Editing a nanobody against a DUF4404 family protein

A glutamate sits beside a group of leucines on a helix of the target, a DUF4404 family protein from a Chloroflexota bacterium. Its charge borders an otherwise greasy patch, presenting a binder with two kinds of chemistry side by side.

Target sequence: MNKQQLHEKLEQLHAELQQAQTVDAGERELLRSLMKDIQELLDRPGDASAHQYHSLGERLSAALLRFELSHPALTASIAQAIDGLNRIGI

Starting nanobody: QVQLAESGGGLVQPGGSLRLSCSASGGIDSILMMGWYRQAPGKQRELVASIIAKFSHITNYADSVKGRFTISRDNVEKRVYLEMNNLKPEDTAVYYCNAFIKGKYYWGQGTQVTVSS

The two are predicted to dock like this:
Amino acid sequence: MNKQQLHEKLEQLHAELQQAQTVDAGERELLRSLMKDIQELLDRPGDASAHQYHSLGERLSAALLRFELSHPALTASIAQAIDGLNRIGI
Amino acid sequence: QVQLAESGGGLVQPGGSLRLSCSASGGIDSILMMGWYRQAPGKQRELVASIIAKFSHITNYADSVKGRFTISRDNVEKRVYLEMNNLKPEDTAVYYCNAFIKGKYYWGQGTQVTVSS
């Protein structure tokens, strides 16, 4: 997997996050900040730094742990994004 | 071909300690997440603790074990540990290791932990 394939998965994940429904304020804030981080990276993909990818990896990992039981449909997309980061050396 | 092997279960008195270990094998390059679940007789399997393998400082614990259990990983080997302190009768269960690898969850066979006086 390369950076282009990673960004395609991030686009898919962003769209799925927009459709997620939550009643937990902590989940809503996590969704909001994750979507913001993804959007900022996708807006300027040539400017993304290793630090930016590492920070996204940490946030995706926290989301995976938080949503594992409450949003199983998101788990697969989050995992694919994290796998993409691992494959590009993050 | 991924296989997970748990060890370290046993019988212990209330207030005692155990250390569980789980190793992953099967020609894998990286493991995204490892964790521990437990299942008592007649109850649903529940999360105990999980850790992100790449970001080992990122952990999650069930409220019932916070402050008593600690999950950790071996940075060199594909292994996860659960340090269980101040054990209580309600901790009695079969403890299962799991791992999340390439979008798929893998499970061990389980190790029995019994806390009884």

All structures and binding changes here are computed, not measured. Numbering runs sequentially along each chain, without an antibody scheme. Every edit is in the binder, and each variant is compared with the best design so far, called the reference.

The first variant is Ile52→Gln in CDR2. The starting design has no reliable placement on the target, so the contacts of Ile52 are unknown. With this edit applied, binding is presumably reduced. The variant cannot be placed reliably either, leaving no contacts to explain the result.

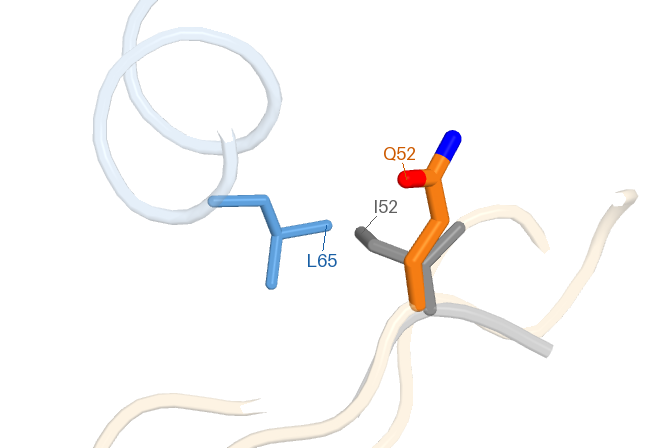
Ile52→Gln near target Leu65, with the old binder laid onto the new pose, the old side chain gray, the new one orange and target residues blue. These views use one predicted model apiece and draw its polar contacts as dashes; some don't hold up in repeat predictions, and the text doesn't count them.

Phe55→Arg, also in CDR2, replaces another residue whose contacts are unknown. There is reason to expect that it makes binding much stronger. A credible complex emerges, with Arg55 against target Gly57 and hydrogen-bonded to target Asn86. A long, polar side chain may suit this spot better than a ring that cannot donate hydrogen bonds. This variant becomes the reference.

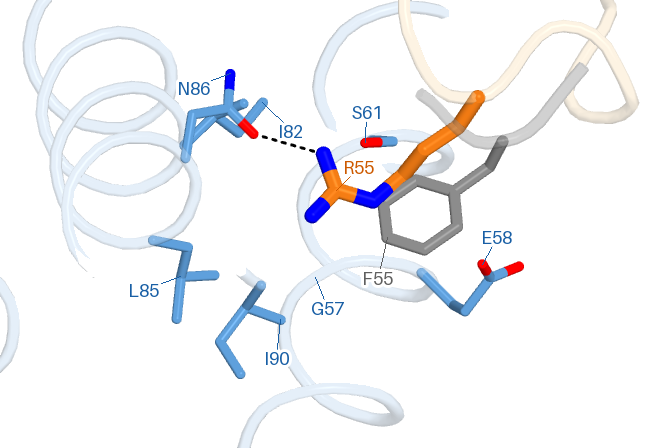
Phe55→Arg with target Gly57, Glu58, Ser61 and Asn86.

Next comes Leu32→Ser/Ser50→Ala/Ile52→Leu/Ile58→Tyr. In CDR1, Leu32 rests on target Leu64, Ala79 and Ile82. Ser50 grazes target Leu65, Ile52 covers target Ser61 and Leu65, and Ile58 meets target Glu58, Ser61 and Ala62. Together, the edits sharply lower predicted affinity. No dependable pose remains. Disrupted nonpolar packing is a plausible cause, but no single edit can be blamed.

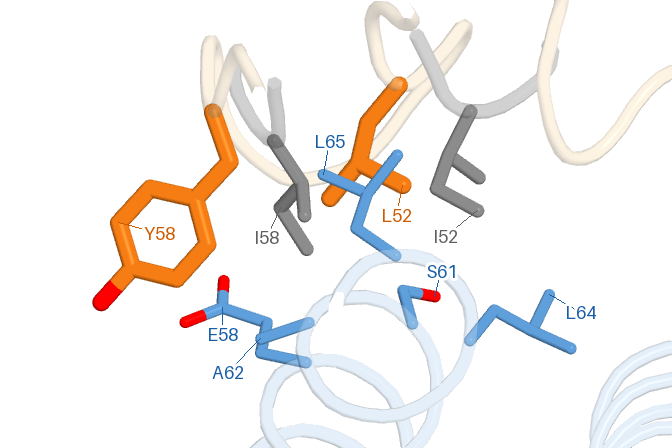
Ile58→Tyr and Ile52→Leu with target Glu58, Ser61, Ala62, Leu64 and Leu65.

In Met33→Leu/Ile52→Tyr/Lys54→Asn/Thr59→Ile, the original Met33 lies across target Leu64, Leu65 and Glu68, with Ile52 also on Leu65. Lys54 and Thr59 only brush target Asn86 and Leu65, respectively. Our calculations indicate that the combination strongly disfavors complex formation. The placement becomes uncertain, perhaps because so much is reshaped around one target leucine.

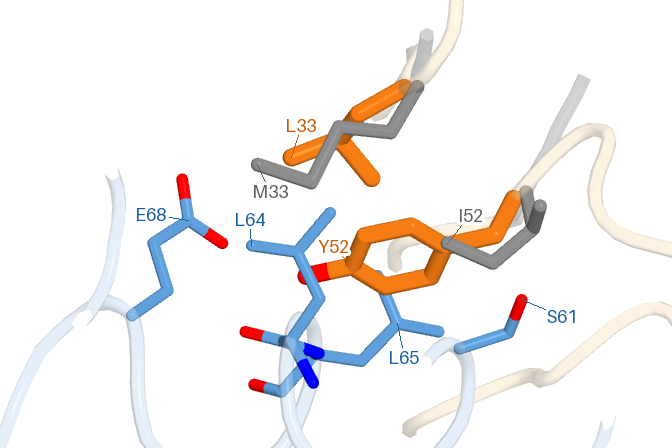
Ile52→Tyr and Met33→Leu, laid onto the earlier pose, with target Ser61, Leu64, Leu65 and Glu68.

Met33→Tyr alone puts a ring where methionine spans target Leu64, Leu65 and Glu68. Binding is presumably reduced. Tyr33 keeps those partners and hydrogen-bonds to Glu68, as binder Ser50 now does, but binder Tyr105 loses its own bond to that glutamate. The new hydroxyl may compete with an existing donor, so an added hydrogen bond need not be a net gain.

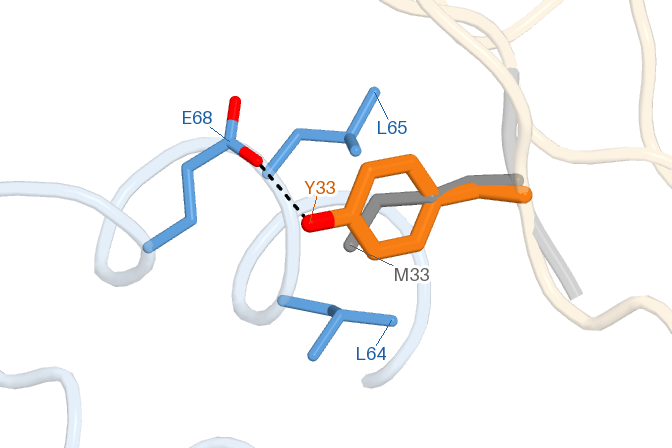
Met33→Tyr with target Leu64, Leu65 and Glu68.

Ile51→Leu/Arg55→Ser/Ile58→Gln/Tyr105→Asp alters residues that meet target Leu65, Gly57 and Asn86, the Glu58–Ala62 stretch, and Glu68, in that order. There is reason to expect weaker binding. The nanobody moves elsewhere: Asp105 forms salt bridges with target Arg32 and Lys36, Gln58 makes a backbone hydrogen bond with target Arg28, and Leu51 and Ser55 make only glancing contact. Aspartate could be repelled by Glu68 at the original site, though its effect is not isolated.

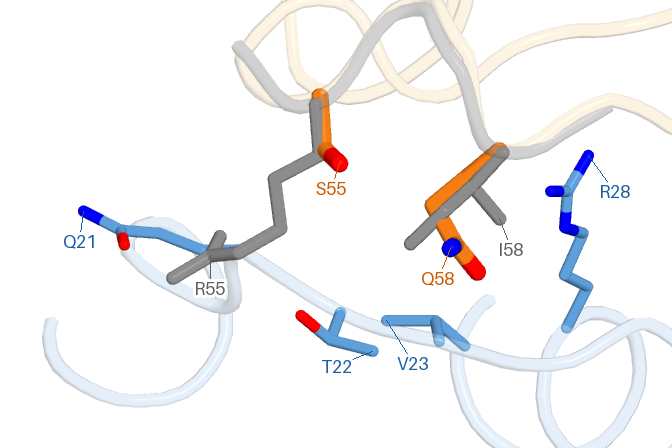
Ile58→Gln and Arg55→Ser, with the old binder laid onto the new pose, near target Gln21, Thr22, Val23 and Arg28.

Ile52→Leu changes only the branching of the side chain covering target Ser61 and Leu65. This edit lowers predicted affinity. The pose shifts, and Leu52 lands on target Leu64 and Glu68. Since glutamine also fares worse here, isoleucine's shape probably matters along with its nonpolar character.

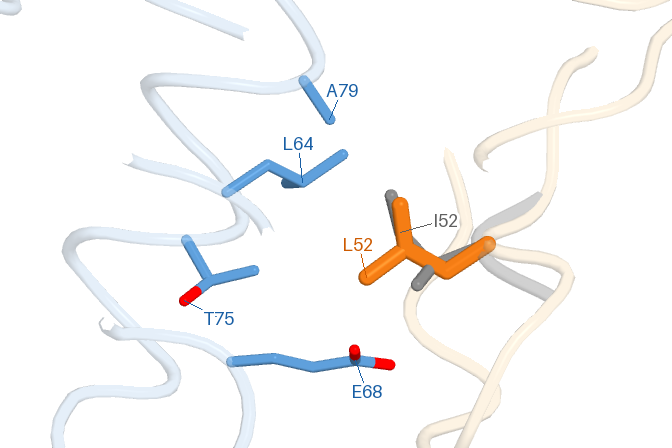
Ile52→Leu, with the old binder laid onto the new pose, near target Leu64, Glu68, Thr75 and Ala79.

Leu32→Arg introduces a charge where leucine nestles among target Leu64, Ala79 and Ile82. Our calculations indicate that it strongly disfavors complex formation. The binder no longer settles convincingly. Those nonpolar neighbors likely cannot compensate a charged group for the water it would shed.

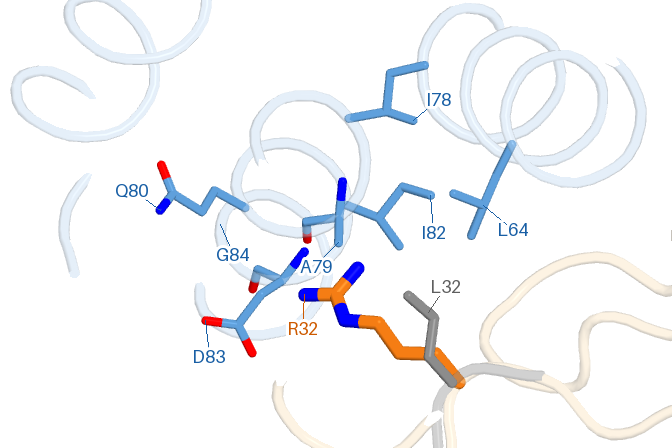
Leu32→Arg, laid onto the earlier pose, with target Leu64, Ala79, Ile82 and Asp83.

Ile58→Leu reshapes the residue lying along target Glu58, Ser61 and Ala62. With it, binding is presumably enhanced. Leu58 itself contacts only Ser61, and Arg55 loses its bond to target Asn86. However, binder Ser50 gains a hydrogen bond to target Glu68, and binder Phe100 reaches target Leu64. The benefit may come from better seating of the wider interface. This variant becomes the reference.

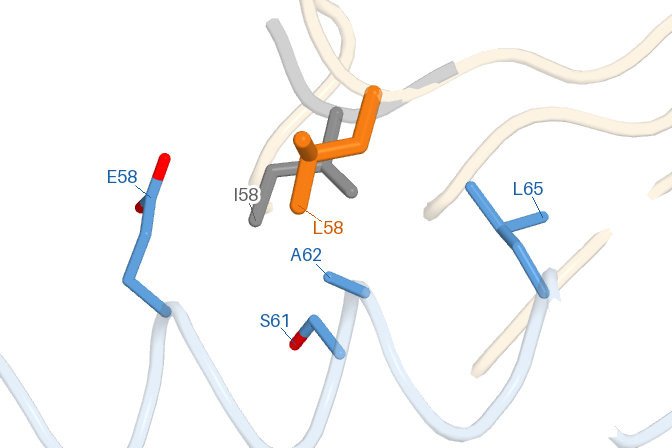
Ile58→Leu with target Glu58, Ser61, Ala62 and Leu65.

Tyr105→Phe removes the hydroxyl from a CDR3 residue that leans on target Glu68 and hydrogen-bonds to it. There is reason to expect that this makes binding weaker. In an altered pose, Phe105 sits against target Ile82, Leu85 and Asn86, suggesting that the hydroxyl helps fix the binder's orientation.

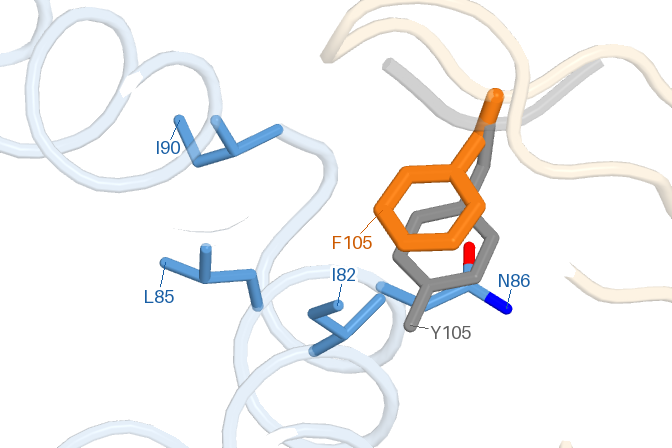
Tyr105→Phe, with the old binder laid onto the new pose, near target Ile82, Leu85, Asn86 and Ile90.

Phe100→Leu shrinks a CDR3 side chain touching target Leu64, Thr75 and Ala79. It leaves predicted affinity about unchanged. Leu100 retains only Leu64, and binder Tyr105 stops leaning on target Glu68. Nonpolar cover of Leu64 may be enough at this position. The reference keeps Phe100.

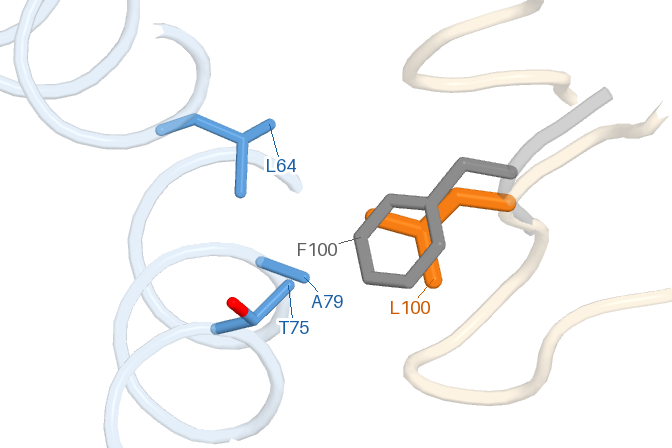
Phe100→Leu with target Leu64, Thr75 and Ala79.

Met33→Phe/Ile51→Val/Leu58→Phe/Phe100→Leu repeats that edit while changing the methionine on target Leu64, Leu65 and Glu68, an isoleucine skimming Leu65, and the leucine on target Ser61. Our calculations indicate that the set strongly disfavors complex formation. No trustworthy pose is found. As Leu100 is tolerated alone, suspicion falls on the other edits, whose new rings may crowd the helix.

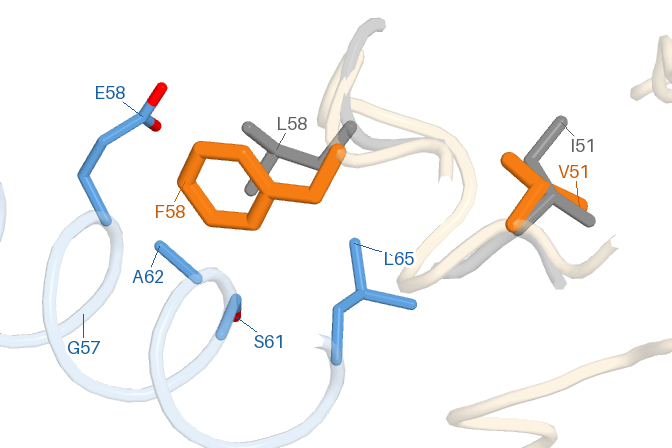
Leu58→Phe and Ile51→Val, laid onto the earlier pose, with target Glu58, Ser61, Ala62 and Leu65.

Ile28→Thr/Ser56→Pro/Lys102→Asn/Gly103→Ala changes residues without lasting target contact, except for Gly103, which grazes target Ala76 and Ala79. With these edits applied, binding is presumably enhanced. Ala103 rests on Ala76 and Asn102 brushes target Asp83, while Thr28 and Pro56 stay clear. Binder Tyr105 keeps its hydrogen bond to target Glu68 but no longer leans on it. The added methyl or stiffer loops could help, though the contributions cannot be separated. All four edits enter the reference.

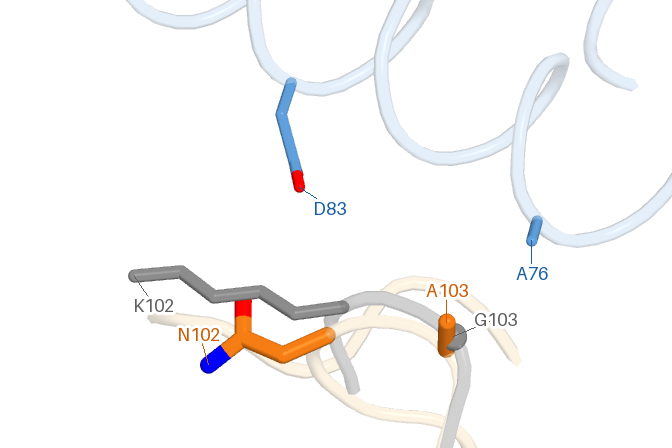
Gly103→Ala and Lys102→Asn with target Ala76 and Asp83.

Tyr105→Phe returns on this reference, where the tyrosine's contact is its hydrogen bond to target Glu68. There is reason to expect much weaker binding. The pose changes and the ring again moves to target Ile82, Leu85 and Asn86, reinforcing the inference that the hydroxyl anchors the binder.

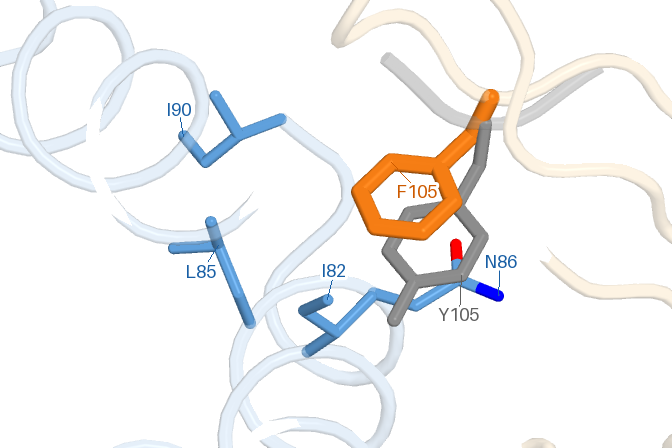
Tyr105→Phe, with the old binder laid onto the new pose, beside target Ile82, Leu85, Asn86 and Ile90.

Met33→Tyr is also revisited, with methionine still spanning target Leu64, Leu65 and Glu68. It sharply lowers predicted affinity. Tyr33 contacts both leucines, and it and binder Asn60 gain hydrogen bonds to Glu68. Binder Tyr37 and Tyr105 lose theirs, and Ala103 leaves target Ala76. The ring seems to disturb a better arrangement of donors.

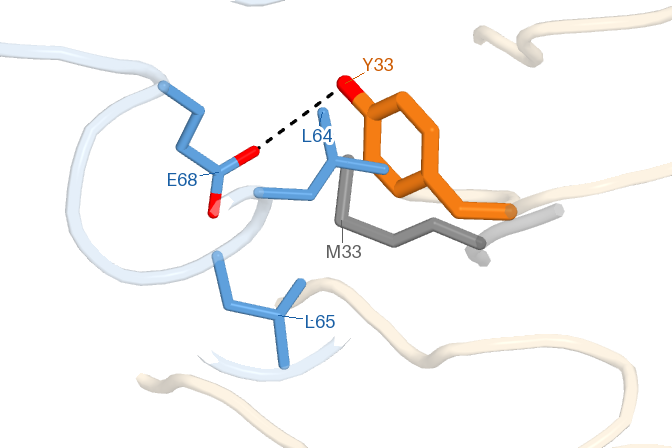
Met33→Tyr beside target Leu64, Leu65 and Glu68.

Met33→Asn places a short, polar side chain at the same junction of target leucines and glutamate. Our calculations indicate that it disfavors complex formation. Asn33 keeps Leu65 and hydrogen-bonds to Glu68 but gives up Leu64, while binder Tyr37 and Ser50 lose their bonds to Glu68. Large or small, a donor here appears to displace others, whereas flexible methionine covers the leucines without competing.

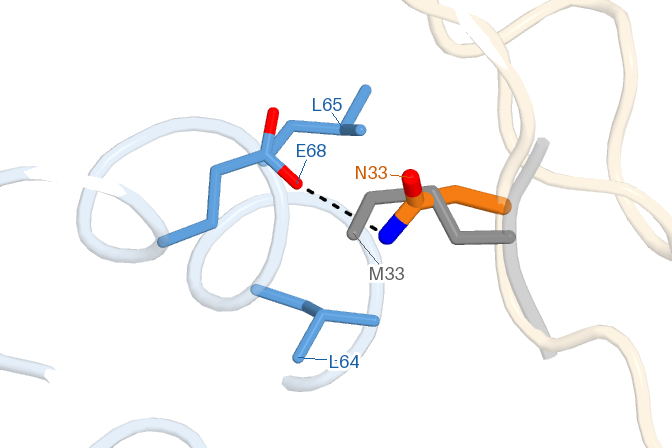
Met33→Asn with target Leu64, Leu65 and Glu68.

The best design overall carries Ile28→Thr/Phe55→Arg/Ser56→Pro/Ile58→Leu/Lys102→Asn/Gly103→Ala. It is predicted to bind far better than the start, with moderate confidence in the modelled interface.

Final nanobody: QVQLAESGGGLVQPGGSLRLSCSASGGTDSILMMGWYRQAPGKQRELVASIIAKRPHLTNYADSVKGRFTISRDNVEKRVYLEMNNLKPEDTAVYYCNAFINAKYYWGQGTQVTVSS

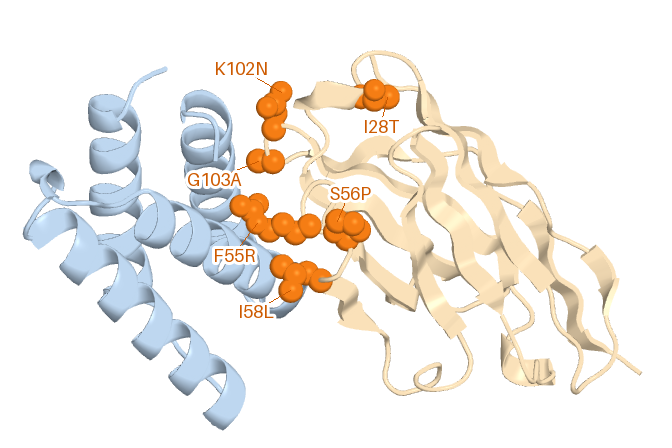
The final complex, with the target pale blue, the binder pale orange and side chains that differ from the start as orange spheres.

The predictions favor nonpolar cover of the target's Leu64, Leu65, Ala79 and Ile82, supplied by binder Leu32, Met33, Ile52 and either phenylalanine or leucine at 100. Beside this patch, target Glu68 is best served by hydroxyls from binder Tyr37, Ser50 and Tyr105, although only the last is tested alone.

At the polar edge, they favor binder Arg55, which in the final model forms a salt bridge with target Glu58 and a hydrogen bond with target Ser61, and leucine over isoleucine at binder position 58. Binder His57 and Lys54 add hydrogen bonds to target Glu58 and Asn86, respectively. Binder Ala103 fits against target Ala76, though its individual value is unknown.

The predictions argue against arginine at binder position 32, a competing donor at 33, replacing Ile52 even with leucine, stripping the hydroxyl from Tyr105, and reshaping several central contacts at once.